Engineer: The target is ribosome recycling factor from Katanobacteria, possibly just one domain: MIDTMLSDAQKKFESTKSYLTQELAIMRTSQISPALIQDVEVPAYGGTYPLKELGAISLSDVSTLVVQVWDQSVIDGIAKALTEAQLGSPPSVDGTIIRISIPSMSKEQRENMVKVVKQKSEEAKIAVRNIRQEKNKSFDEMEENGKISEDENARAKKDLQQMVDDCTKEIDTLRDTKTDALLL

The starting minibinder is: GVDEEFERIRREYPEFFPEEFEESLERIKRRYARIELTFREVADLLLAYQEWGERNFGGDPEKEERFFRFLQELASLAARLFRENLAARAAQ

In silico complex, binder last:
């Protein structure tokens, strides 16, 4: 009864953290890496393949990604797919090498993204507090109906609060880690 | 032949043929000979090599450059073998 309720709460806390992690991961940082383009879908060989399977992706300098294409026959497909990905500039094709220059973010753009990180993190904390409120209400109803004692209710609420505190600390860590990455 | 082409790369880049890739390389040759080579098999080999190179030579620019030259030669050969098999299957 109480154990089932706390287990359910933990699953919801994990879902909240997973969602925030996902939302922060798709936000562009100032740091350019192959991860930005490696999963771009490319029509090739009668199918569709992620870019990382069609060539080696490396960083030429702080703002330029280089794709060394394995097979010349798929170059046009790759270039079209990268153009459609709207990376800020068109790809440049030179033989079997494709270069993409990614515009750097301004200080103002980085600061605006930090504001978004803080907003998403606060939304996650609100979701956590709502879960706590829902479970605390359920524990009160169980006590009122005689299903648990006053002491059991108090212990369940204490255990739930510890879980909330742990989740909130992890949310703060996710926020701070992403904020630091954006301000580099 | 195919054996000779792989052997040329091995002679120039002997340090890039650890035991863990020997089975995969022999599989590429066997699948090509049977006109069964798929792009997945080529891609899996090249992705595994890229990960191995990053683990073993990441942070060493001279070794990284040499490894990329090797990988380009290996990839060019493997891609050609796949294209030949694809064309052979289409001609049936």
């Amino acid at each position: 009864m109480i154990d089932t309720m706390l287990s359910d709460a933990q699953k919801k806390f994990e879902s909240t953290k997973s969602y925030l992690t996902q939302e922060l991961a798709i936000m562009r940082t100032s740091q350019i890496s192959p991860a930005l383009i490696q999963d771009v879908e490319v029509p090739a060989y009668g199918g569709t393949y992620p870019l990382k399977e069609l060539g080696a992706i490396s960083l030429s300098d702080v703002s330029t990604l280089v794709v060394q294409v394995w097979d010349q026959s798929v170059i046009d497909g790759i270039a079209k797919a990268l153009t459609e990905a709207q990376l800020g500039s068109p790809p440049s094709v030179d033989g079997t090498i494709i270069r993409i220059s990614i515009p750097s973010m301004s200080k103002e753009q980085r600061e605006n993204m930090v504001k978004v990180v803080k907003q998403k993190s606060e939304e996650a904390k609100i979701a956590v507090r709502n879960i706590r409120q829902e479970k605390n209400k359920s524990f009160d109803e169980m006590e009122e109906n005689g299903k648990i004692s006053e002491d059991e209710n108090a212990r369940a609420k204490k255990d739930l609060q510890q879980m909330v505190d742990d989740c909130t600390k992890e949310i703060d860590t996710l926020r701070d880690t992403k904020t630091d990455a954006l301000l580099l | 032949g195919v054996d000779e082409e792989f052997e040329r790369i091995r002679r120039e880049y002997p340090e890039f043929f650890p035991e863990e890739f020997e089975e995969s390389l022999e599989r590429i040759k066997r699948r090509y000979a049977r006109i069964e080579l798929t792009f997945r098999e080529v891609a899996d080999l090249l992705l595994a090599y890229q990960e191995w190179g990053e683990r073993n030579f990441g942070g060493d620019p001279e070794k990284e450059e040499r490894f990329f030259r090797f990988l380009q030669e290996l990839a060019s050969l493997a891609a050609r073998l796949f294209r030949e098999n694809l064309a052979a299957r289409a001609a049936q």

Where does it sit?

Analyst: Its third and fourth helices cover the target's aromatic Y45, Y49 and W70, charged K52, E53 and D71, and nearby L54, A56 and Q68. All structures and outcomes here are computed, not measured. Each candidate is compared with the parent, the best design so far.

Engineer: What about Q50W+A75L? Binder Q50 grazes target K52, A56 and W70, while A75 rests on W70.

Analyst: The modelled interaction gets much weaker, with no reliable pose. Both substitutions add bulk near target W70, possibly crowding it.

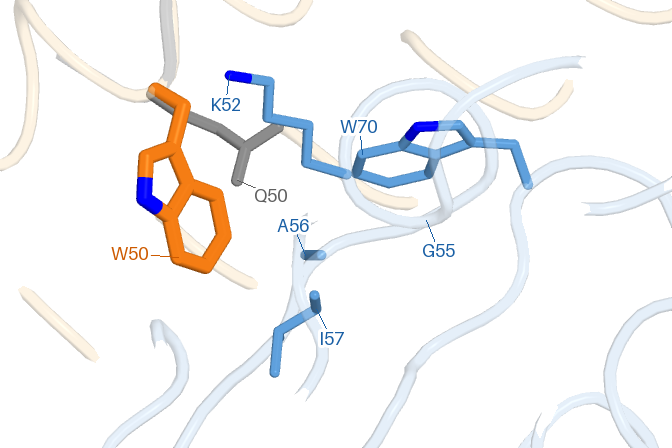
Q50W overlaid on the parent's pose near target K52, A56 and W70, with the old side chain gray, the new orange and target residues blue. Each close-up shows one of several predicted models, with close polar atoms joined by dashes; only those that persist from model to model count as bonds in the text.

Engineer: And F39L+L86Y? Binder F39 lies against target Y45, Y49, E53 and L54; L86 meets Y45.

Analyst: Predicted binding is greatly reduced, and the placement is uncertain. Leucine may cover that patch less fully than a ring, or tyrosine may fit poorly at 86.

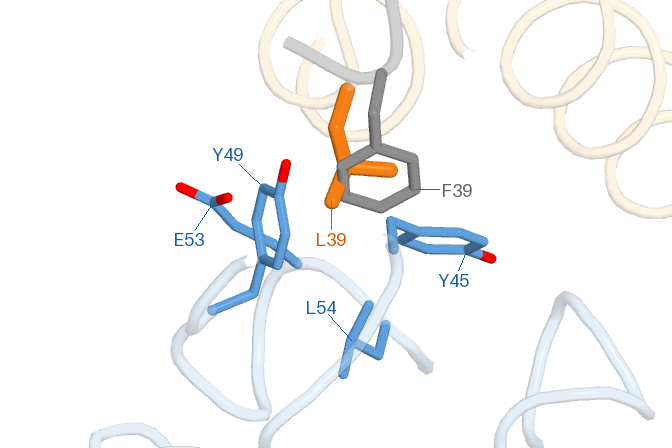
F39L beside target Y45, Y49, E53 and L54.

Engineer: L47M+L86A alters the leucines touching target K52 and Y45, respectively.

Analyst: That is predicted to diminish binding sharply, leaving no dependable pose. Methionine is more flexible and alanine shorter, so either could loosen the packing.

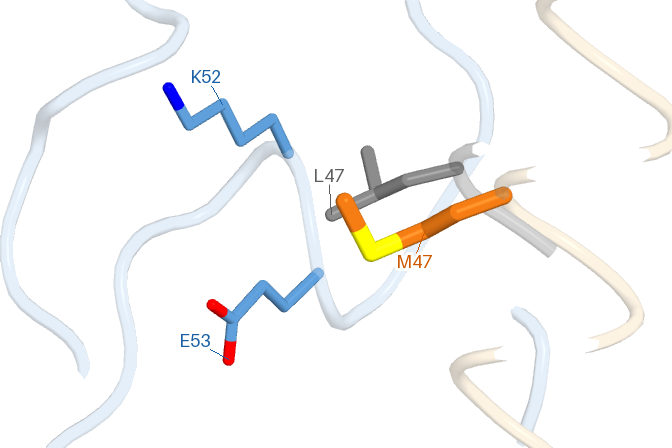
L47M near target K52 and E53.

Engineer: F39H+R83K? Binder F39 covers the tyrosine patch, and R83 forms a salt bridge with target D71.

Analyst: Predicted binding is reduced, without a clear pose. Histidine is more polar than phenylalanine, and lysine keeps the charge but lacks arginine's forked tip; either might matter.

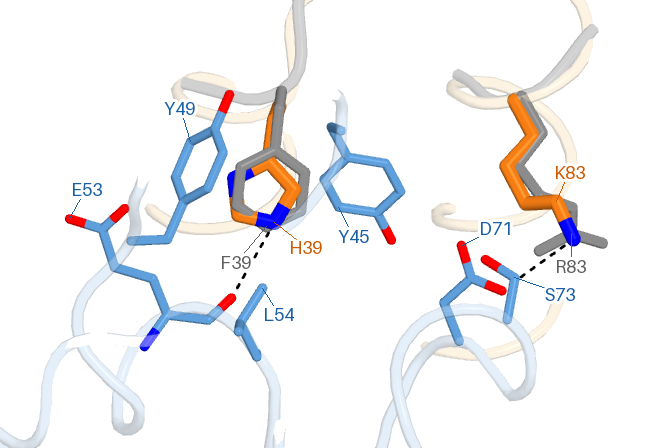
F39H+R83K with target Y45, Y49, E53 and D71.

Engineer: In L46V+A79M, the old residues touch target W70 and D71, respectively.

Analyst: The modelled interaction gets much stronger, and this becomes the parent. Binder V46 still touches target W70, while M79 reaches both W70 and D71. The longer side chain plausibly fills space alanine leaves empty, though the substitutions come together.

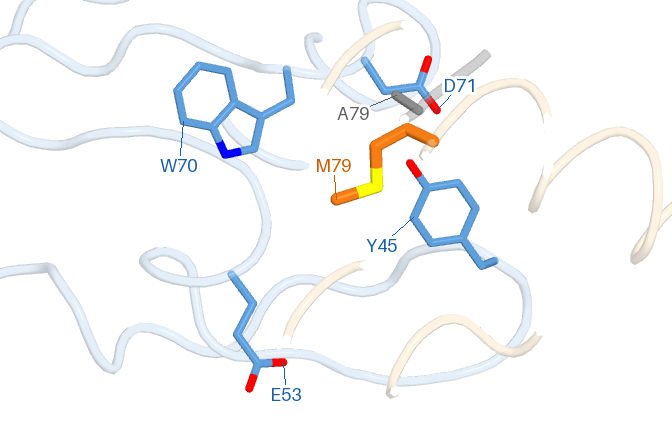
A79M near target Y45, W70 and D71.

Engineer: What of V46L+P61E? Binder V46 contacts target W70; P61 has no steady partner.

Analyst: Predicted binding is essentially unchanged, so the parent stays. Binder L46 touches target W70, E61 has no steady contact, Q50 gains A56 and M79 gains Y45. Position 46 seems to accept either residue, which points to M79 for the earlier gain.

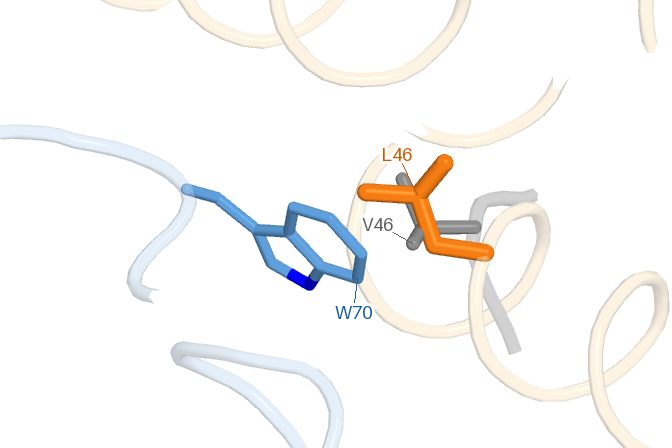
V46L beside target W70.

Engineer: Q72F+A75R replaces residues lying against target Q68 and W70, respectively.

Analyst: Predicted binding is reduced severely, and no trustworthy pose emerges. As with leucine, a larger residue at binder 75 may crowd the tryptophan, though F72 could also be responsible.

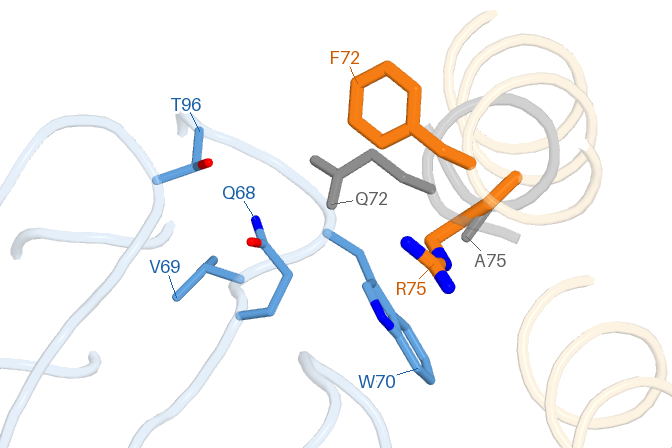
Q72F+A75R near target Q68 and W70.

Engineer: How about A43I+V46M? Binder A43 sits against target E53, and V46 against W70.

Analyst: The modelled interaction gets far weaker, with no settled arrangement. Branched isoleucine may not fit beside the glutamate, or methionine may suit the tryptophan poorly.

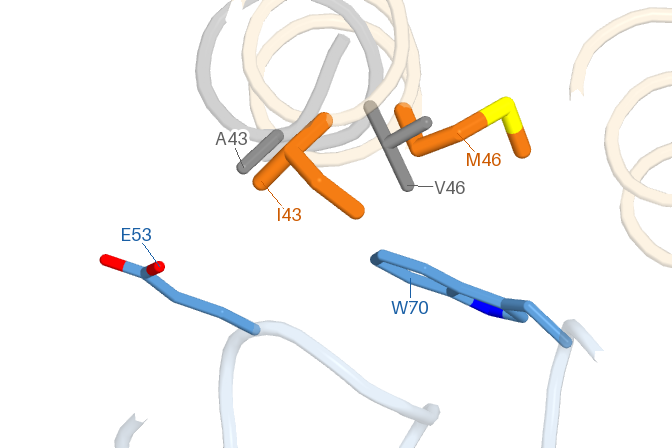
A43I+V46M with target E53 and W70.

Engineer: F68Y+L86R? Binder F68 touches target Q68 and W70, and L86 touches Y45.

Analyst: The pair is predicted to diminish binding greatly, and the pose is unreliable. Both put polar groups into hydrophobic contacts, where shedding water may be costly.

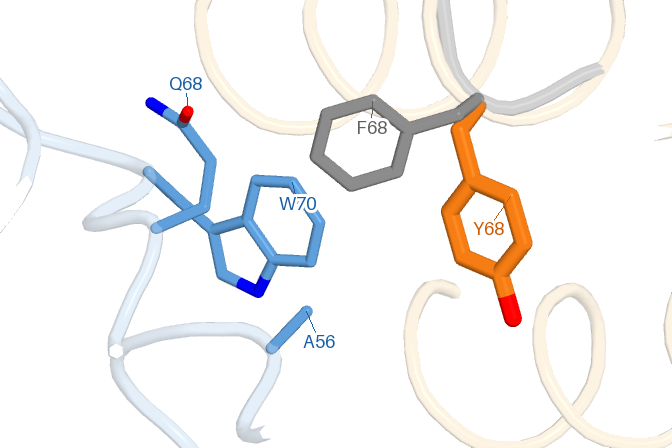
F68Y overlaid on the parent's pose near target A56, Q68 and W70.

Engineer: F68A+F82M changes that same binder ring and the one against target Y45.

Analyst: Predicted binding is much reduced, with no convincing placement. Losing two rings probably removes packing against the target or within the binder.

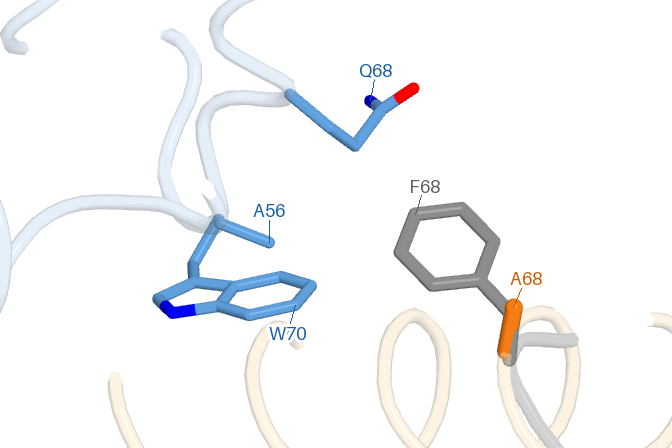
F68A overlaid on the parent's pose near target A56, Q68 and W70.

Engineer: And S76Y+M79R? Binder S76 only brushes target W70; M79 lies against W70 and D71.

Analyst: The modelled interaction gets far weaker, leaving the pose unresolved. Arginine could in principle pair with target D71, but burying its charge, or fitting a tyrosine nearby, may cost more.

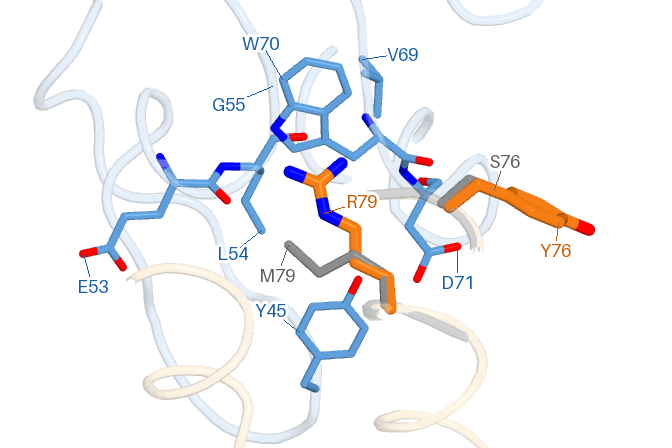
S76Y+M79R overlaid on the parent's pose near target Y45, W70 and D71.

Engineer: A43K+L86V changes the residues touching target E53 and Y45, respectively.

Analyst: Predicted binding is heavily reduced, without a credible pose. Despite its complementary charge, lysine may lack room at 43, as isoleucine might. Valine also has less reach and favors helices less than leucine.

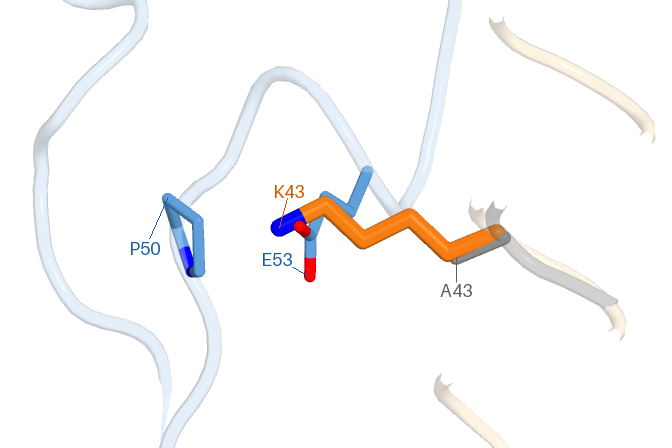
A43K overlaid on the parent's pose near target P50 and E53.

Engineer: What about V46L+E73P? Binder V46 touches target W70, and E73 has no regular contact.

Analyst: Predicted binding is improved, making this the parent. Binder L46 keeps target W70, Q50 gains A56, and S76 hydrogen-bonds to the W70 backbone, while F68 loses Q68. P73 has no steady partner, so its contacts explain nothing. Since V46L with P61E is neutral, proline may help indirectly by adjusting the fourth helix.

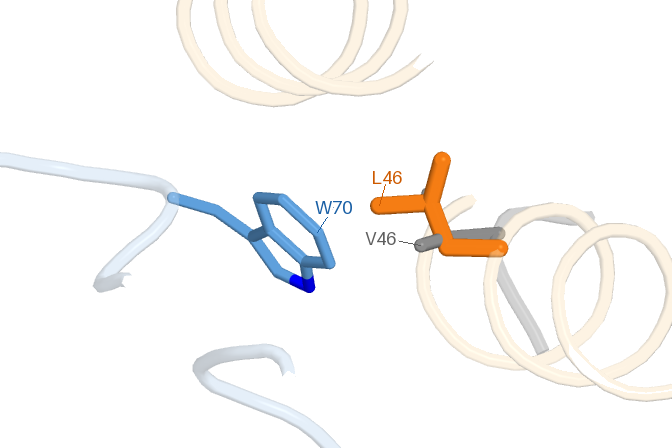
V46L against target W70.

Engineer: R40H+F68R? Binder R40 makes a salt bridge with target E53, and F68 now rests on A56.

Analyst: This is predicted to diminish binding steeply, with no firm pose. Mostly neutral histidine would give up the charge pair, while arginine puts charge at a nonpolar contact.

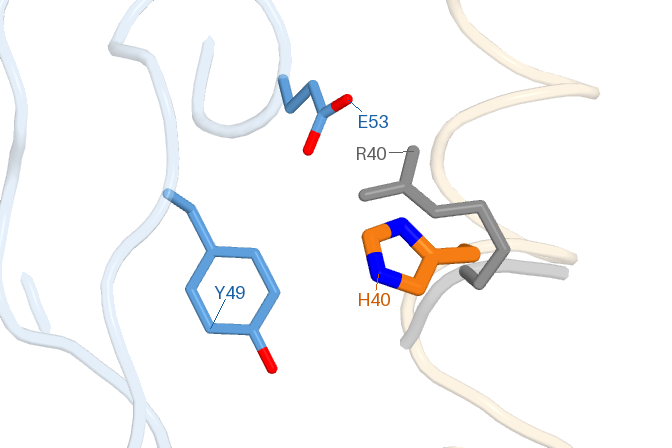
R40H near target Y49 and E53.

Engineer: In A75G+M79F, both old residues touch target W70, and binder M79 also meets D71.

Analyst: The pair is predicted to boost binding and is carried forward. Binder F79 spans target Y45, W70 and D71, while G75 hardly contacts W70 and S76 loses its hydrogen bond. The ring may bridge the two aromatics, with glycine making room, but their contributions aren't separated.

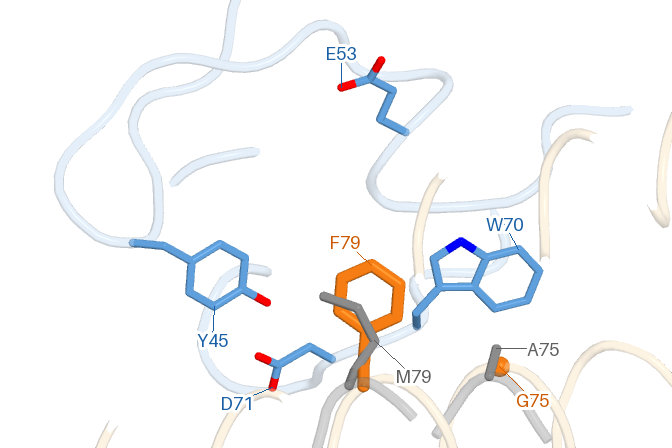
A75G+M79F near target Y45, W70 and D71.

Engineer: F39Q+R40H? Binder F39 contacts target Y45, Y49, E53 and L54, and R40 pairs with E53.

Analyst: The modelled interaction gets weaker. Binder Q39 keeps both tyrosines and hydrogen-bonds to the target E53 backbone, but loses L54. H40 touches target Y49 and hydrogen-bonds to E53. These bonds apparently don't repay the lost hydrophobic packing and salt bridge.

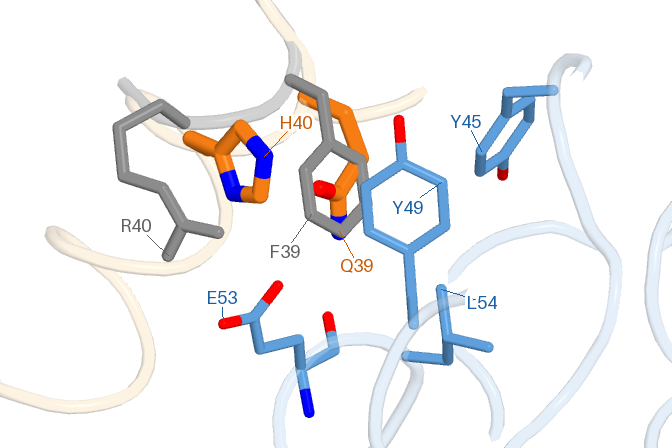
F39Q+R40H with target Y45, Y49, E53 and L54.

Engineer: And F39H+Q72N, where binder F39 covers that patch and Q72 touches target Q68?

Analyst: Predicted binding is greatly reduced. Binder H39 keeps target Y45, Y49 and E53 and hydrogen-bonds to the E53 backbone, but again L54 is lost. N72 still touches target Q68, yet binder F68 loses its backbone hydrogen bond to it. Either loss could contribute.

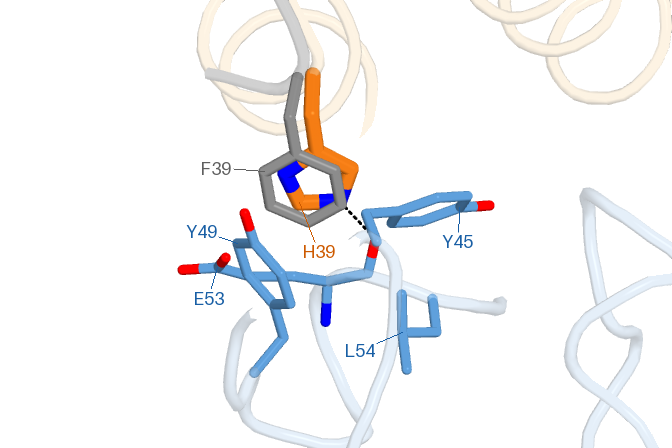
F39H beside target Y45, Y49, E53 and L54.

Engineer: Which design comes out best?

Analyst: The one carrying E73P+A75G+M79F from the later steps, with leucine restored at 46. Relative to the start, that is E73P+A75G+A79F. Its predicted binding is greatly improved, and its modelled interface is confident: GVDEEFERIRREYPEFFPEEFEESLERIKRRYARIELTFREVADLLLAYQEWGERNFGGDPEKEERFFRFLQPLGSLAFRLFRENLAARAAQ

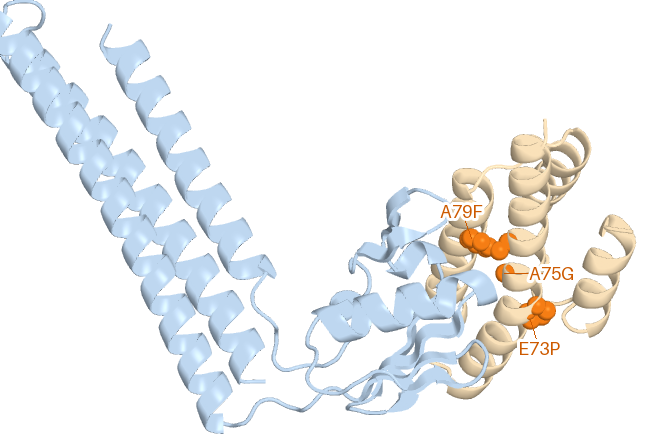
The final complex, with the target pale blue, the binder pale orange and side chains differing from the start as orange spheres.

Engineer: So what does this target want?

Analyst: The predictions favor hydrophobic cover for its exposed aromatics. Binder F39 covers target Y45, Y49 and L54; F79 spans Y45 and W70; F82 and L86 add to Y45; and L71 and leucine or valine at 46 meet W70. At the edges, binder L47 touches target K52, F68 touches A56 and S58, and Q72 touches Q68. Arginines at binder 40 and 83 pair with target E53 and D71.

The predictions also favor small residues at binder 43 and 75, and disfavor polar replacements for the phenylalanines or exchanging L86. Because every candidate pairs two substitutions, these preferences remain inferences.